# Substitutions in a minibinder against a VapC family toxin

The target is a type II toxin-antitoxin system VapC family toxin from Sphingomonadales.

Target sequence: MASPESPLLLDTHVLVWAATGDPRLERIDIALLRDPARDLCVNAVVAFELADLQSRGRIALSEPIEFLQQHMDLRLIDFPTACWQIAATLPPIHGDPIDRMLIAHALHAGMTLVTADPIIRRYPVACA

Starting binder: SPIQELISRLFDEAKAERSSEKLEATLRLTEEFLENADDSTPREDISMAHLMVLRIERELAAQ

Every structure and binding effect here is a model's prediction, plausible but unmeasured.

## 1. R43A

Binder Arg43, in helix 3, only grazes target Ala60 and Glu63. What does R43A do?

Predicted binding is about the same, so the starting design remains the parent, the best design so far. Ala43 brushes target Glu63, and binder Glu44 loses its hydrogen bond to that residue's backbone. The long side chain seems to contribute little.

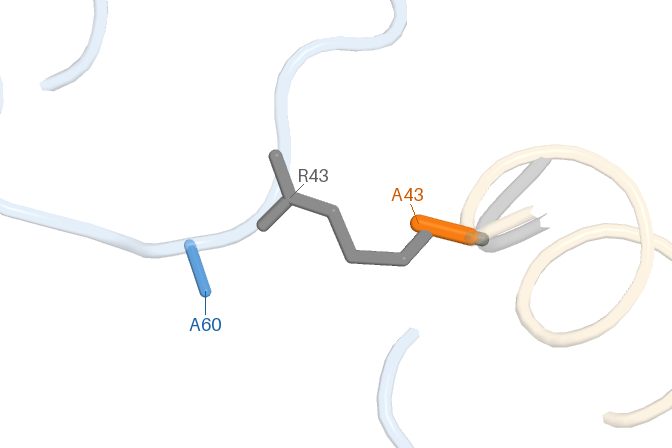
R43A near target Ala60, with the old side chain in gray, the new one in orange and target residues in blue. Each close-up shows one of several predicted models, with close polar atoms joined by dashes; the text follows the consensus of the predictions, so the two can differ.

## 2. H50N

Binder His50 lies against target Ala19, Thr20 and Gly21. How does H50N compare?

It is predicted to improve binding and becomes the parent. Asn50 hydrogen-bonds to the target's Ala19 backbone, while binder Ser47, Leu51 and Leu54 gain contacts with target Phe67, Ala18 and Leu33, respectively. The compact amide probably lets helix 3 settle closer.

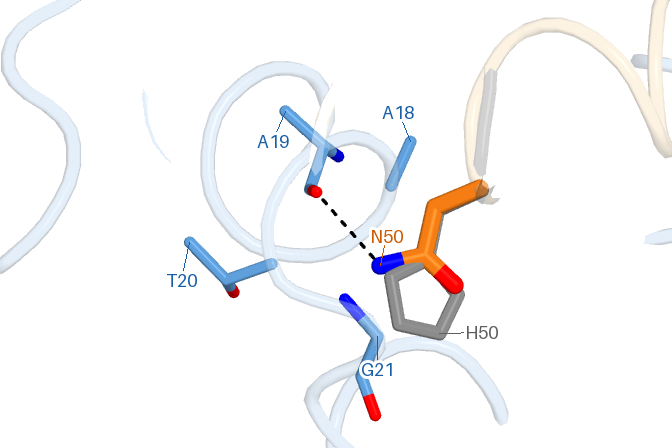
H50N beside target Ala18, Ala19, Thr20 and Gly21.

## 3. N50L

Binder Asn50 hydrogen-bonds to the backbone of target Ala19. What happens with the similarly sized leucine of N50L?

The mutant comes out behind in the prediction. Leu50 rests on target Thr20 and Gly21, and binder Ser47 takes over the bond to Ala19. Position 50 appears to benefit from making that bond itself, which leucine's side chain cannot do.

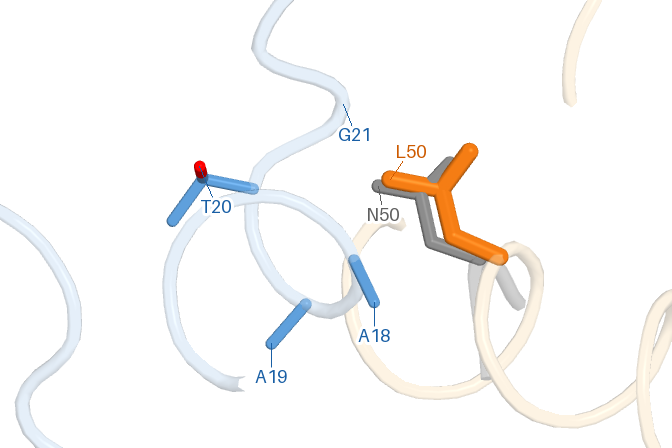
N50L beside target Ala18, Ala19, Thr20 and Gly21.

## 4. A62V

Binder Ala62, near the end of helix 3, touches target Pro36. What does A62V change?

Predicted binding is weaker. Val62 still touches Pro36, so the contacts offer no explanation, though valine's branched side chain generally suits helices less well.

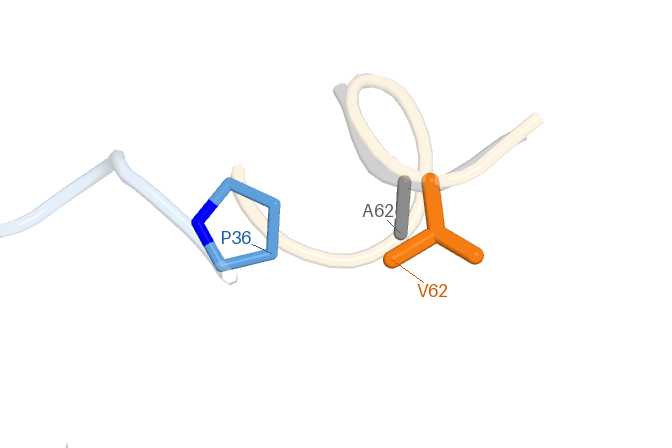
A62V beside target Pro36.

## 5. L51A

Binder Leu51 nestles among target Ala18, Ala19, Phe67, Leu68, His71 and Met72. How does L51A fare?

It is predicted to impair binding severely. Ala51 reaches only His71 and Met72, probably leaving a largely hydrophobic pocket underfilled.

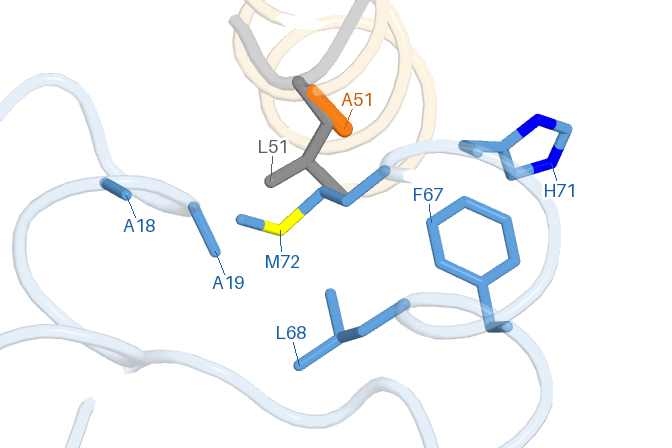
L51A among target Ala18, Ala19, Phe67, Leu68, His71 and Met72.

## 6. R43A

In the current parent, binder Arg43 hydrogen-bonds to the backbone of target Ala60. What does R43A do in this setting?

Predicted binding hardly changes, and the parent stays. Ala43 gives up the bond and merely skims target Glu63, suggesting that this peripheral bond is worth little.

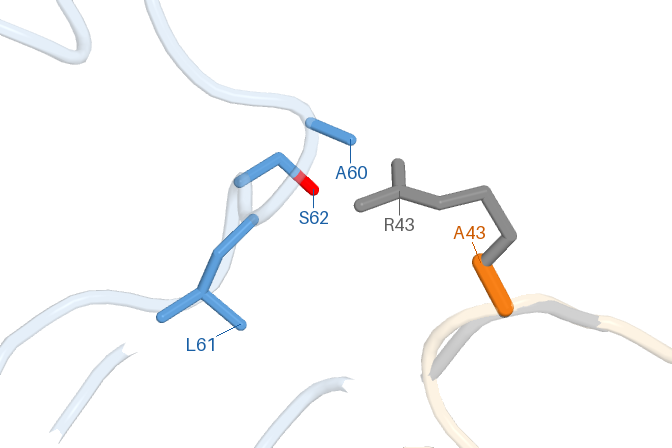
R43A near target Ala60, Leu61 and Ser62.

## 7. R43Q/S47A/L51F/L54F

Binder Arg43 bonds to target Ala60, Ser47 touches target Phe67, Leu51 fills the pocket, and Leu54 meets target Leu33. What comes of R43Q/S47A/L51F/L54F?

The mutant falls far behind in the prediction. Phe54 spreads onto target Leu25, Ile30, Arg34 and Met72, but binder positions 44, 47 and 51 all lose target Phe67. The two new rings may prop the helix away, although no single substitution can be blamed.

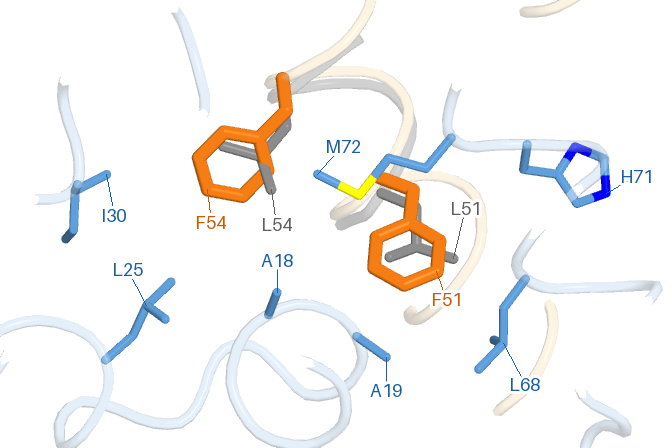
L51F and L54F among target Ala18, Ala19, Leu25, Ile30, Leu68, His71 and Met72.

## 8. Q4M

Binder Gln4, in helix 1, lightly touches target Phe67 and His71. What is the effect of Q4M?

Predicted binding is much weaker. Met4 makes no lasting target contact, binder Leu51 loses target Phe67, and binder Met52 loses target His71. Helix 3 may shift, but it gains other contacts, and the size of the drop is hard to explain.

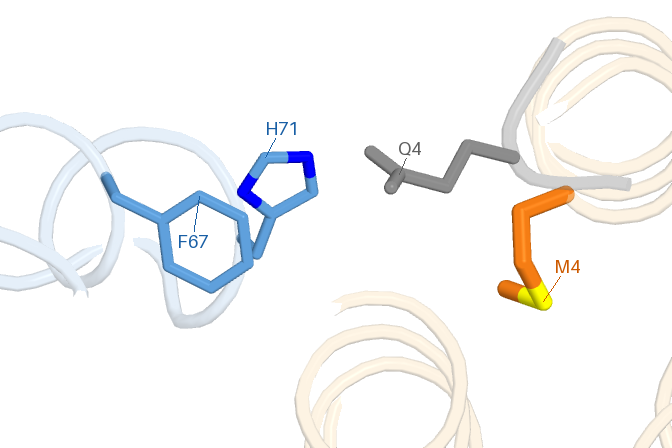
Q4M near target Phe67 and His71.

## 9. M52Q

Binder Met52 leans on target His71. How does the more polar M52Q compare?

It is predicted to impair binding. Gln52 adds a hydrogen bond to His71, while binder Arg55 trades its bond to the target's Gln70 backbone for a salt bridge with target Asp73. Nonpolar cover for the histidine ring may be worth more than the new bond.

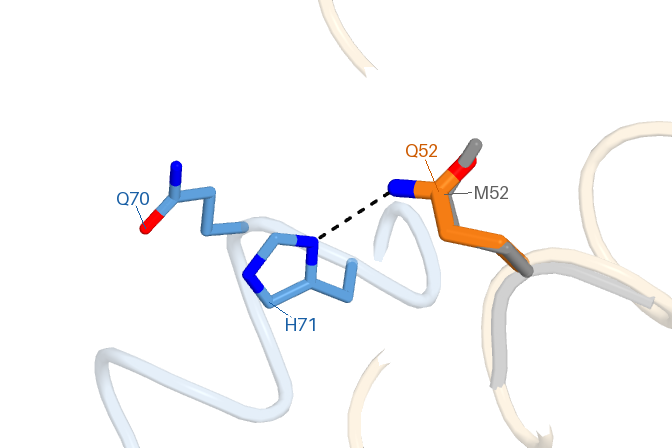
M52Q beside target Gln70 and His71.

## 10. R58Y

Binder Arg58 hydrogen-bonds to the backbone of target Leu33, Asp35 and Arg38, and lies along target Arg34 and Leu40. What follows from R58Y?

The mutant comes out far behind in the prediction, with no reliable placement on the target. Arginine's guanidinium group can donate hydrogen bonds to several backbone carbonyls at once, which tyrosine presumably cannot match.

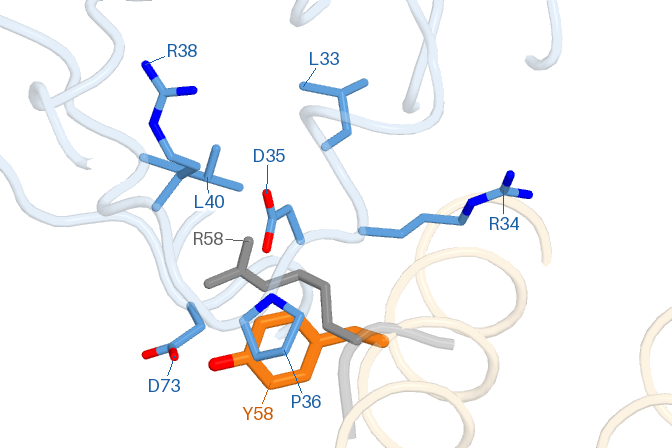
R58Y near target Leu33, Arg34, Asp35, Arg38 and Leu40.

## 11. E44P/S47I/N50H/L54R

Binder Glu44 touches target Glu63 and Phe67, Ser47 also touches Phe67, Asn50 bonds to target Ala19, and Leu54 meets target Leu33. How does E44P/S47I/N50H/L54R fare?

Predicted binding is weaker, and the binder docks differently. Pro44 and Ile47 move to target Gly21, His50 bonds to target Arg34, and Arg54 bonds to the backbone of target Arg38 and Met72. These contacts apparently do not make up for the old arrangement, and the substitutions' separate effects are unknown.

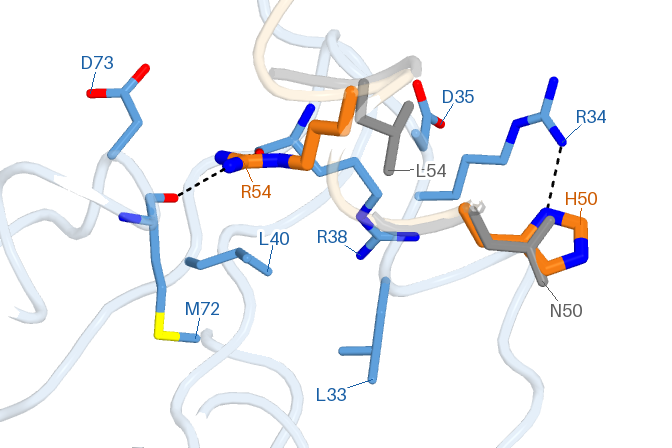
L54R and N50H near target Leu33, Arg34, Asp35, Arg38 and Met72, with the old binder laid onto the new pose.

## 12. R43K

Binder Arg43 bonds to the backbone of target Ala60. What does R43K, which keeps the positive charge, do?

The mutant comes out level in the prediction and is not kept. Lys43 loses the bond and only grazes target Glu63. As with alanine, the position seems tolerant.

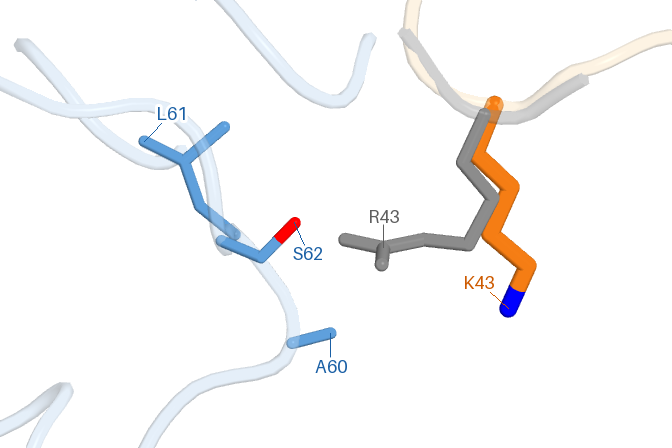
R43K near target Ala60, Leu61 and Ser62.

## 13. S47H

Binder Ser47 touches target Phe67. What happens with the larger side chain of S47H?

Predicted binding is stronger, and this mutant becomes the parent. His47 contacts target Ala19, Thr20, Leu61 and Phe67 and hydrogen-bonds to target Glu63, while binder Arg43 releases target Ala60. The ring probably fills space that serine leaves open and gives the acid a polar partner.

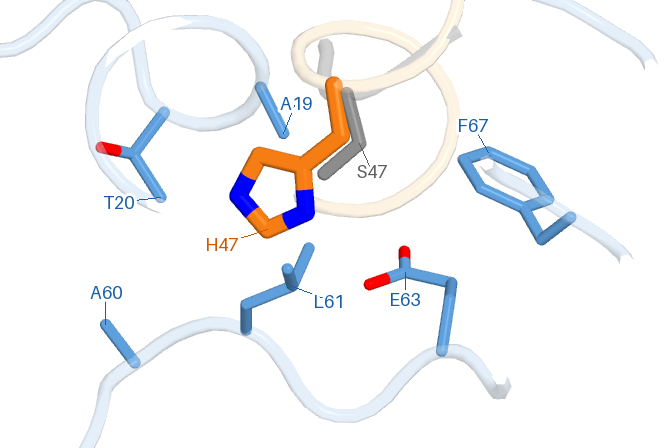
S47H among target Ala19, Thr20, Leu61, Glu63 and Phe67.

## 14. Q4A/L51Y/R58K/A62G

Binder Gln4 skims target Phe67 and His71, Leu51 fills the pocket, Arg58 bonds to the backbone around target Asp35, and Ala62 touches target Pro36. What does Q4A/L51Y/R58K/A62G do?

It is predicted to impair binding greatly, and the model finds no convincing way to dock it. Tyrosine may crowd the pocket and lysine may not reproduce arginine's bonds, but neither is tested alone.

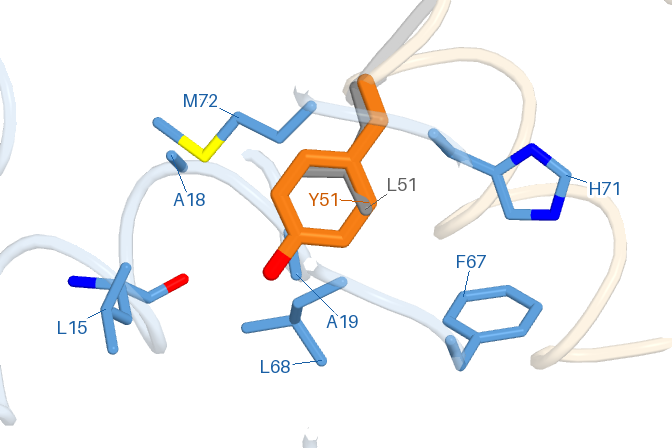
L51Y near target Ala18, Ala19, Phe67, Leu68, His71 and Met72, with the mutant laid onto the parent's pose.

## 15. E57Q

Binder Glu57 forms a salt bridge with target Arg34. What happens when E57Q removes the charge?

Predicted binding is essentially unchanged, so the parent stays. Gln57 still lies against Arg34 and hydrogen-bonds to it, which seems to serve as well as the charge pair.

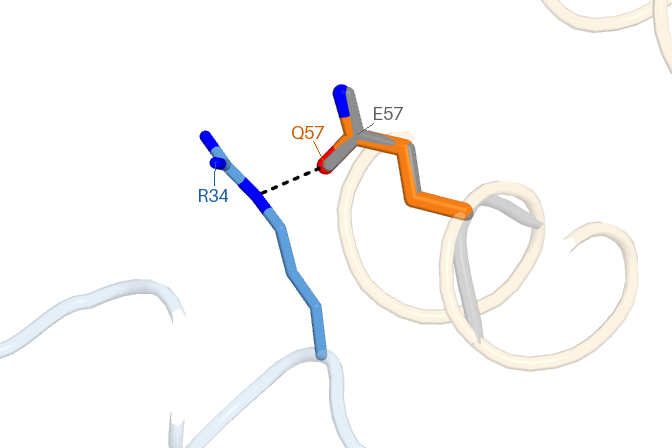
E57Q beside target Arg34.

## 16. E31K

Binder Glu31, in helix 2, has no consistent contact with the target. What does the charge reversal E31K do?

The prediction puts it even with the parent, which is retained. Lys31 also stays clear of the target, probably too far away for its charge to matter.

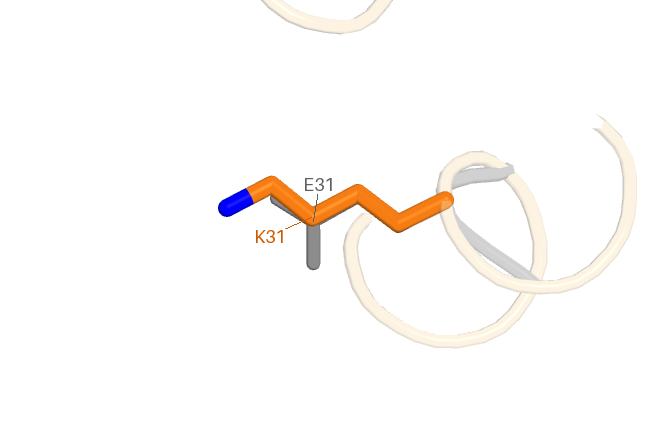
E31K, with no target residue close enough to be drawn.

## 17. M48H

Binder Met48 rests on target Phe67 and His71. How does M48H compare?

Predicted binding is far weaker. His48 keeps both contacts and hydrogen-bonds to His71, but binder Met52 loses touch with that residue. A rigid, polar ring may cover this aromatic patch less well than flexible methionine.

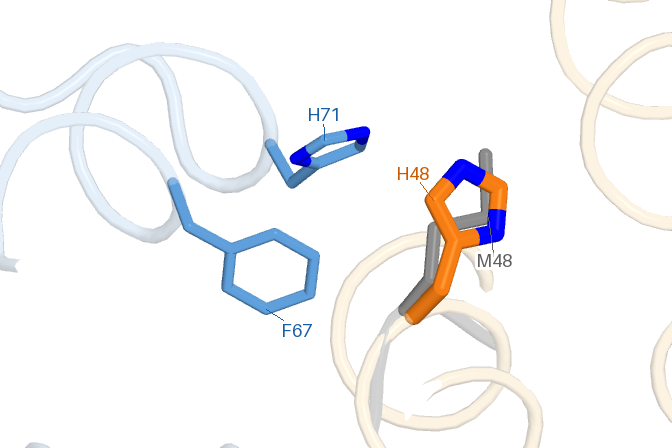
M48H beside target Phe67 and His71.

## 18. L6E/R28A/E44D/A61N

Binder Leu6 (helix 1) and Arg28 (helix 2) make no lasting target contact. Binder Glu44 touches target Phe67 and the like-charged Glu63, and binder Ala61 touches target Pro36. What comes of L6E/R28A/E44D/A61N?

The mutant comes out ahead in the prediction and becomes the parent. Glu6 and Ala28 remain off the interface. The shorter Asp44 only brushes Glu63 and Phe67, perhaps easing repulsion, while Asn61 keeps Pro36 and adds a hydrogen bond to the target's Arg34 backbone. The gain cannot be assigned to any one substitution.

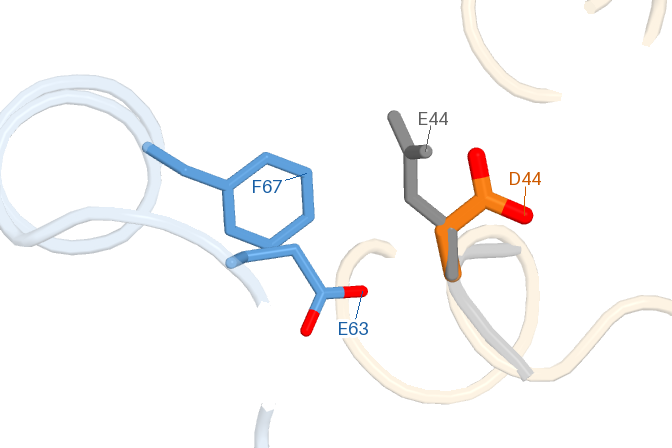
E44D near target Glu63 and Phe67.

## The best design

The best design carries L6E/R28A/E44D/S47H/H50N/A61N, and its predicted binding is far stronger than the starting design's.

Final binder: SPIQEEISRLFDEAKAERSSEKLEATLALTEEFLENADDSTPRDDIHMANLMVLRIERELNAQ

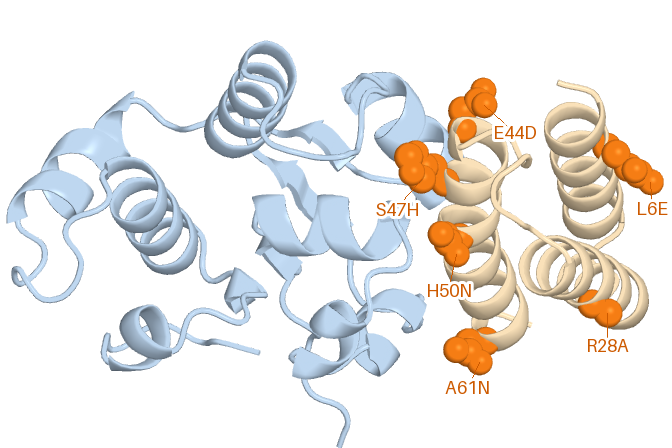
The final complex, with the target in pale blue, the binder in pale orange and side chains that differ from the start as orange spheres.

## What this target wants from a binder

The predictions favor an interface carried by binder helix 3 with two anchors: Leu51 in the hydrophobic pocket between target Ala19 and Met72, and Arg58 bonding to the backbone around target Asp35. They also favor methionines at binder positions 48 and 52 against target His71, Asn50 bonding to the target's Ala19 backbone, and His47 reaching target Glu63. Asp44 and Asn61 are supported only as part of a combination, while positions 31, 43 and 57 tolerate the substitutions tried singly.

The predictions argue against shrinking Leu51, putting tyrosine at 58, or replacing either methionine with the polar residues tried, even though these add a hydrogen bond to target His71. They also favor Ala62 over valine and Gln4 over methionine, a reminder that lightly touching positions can still matter.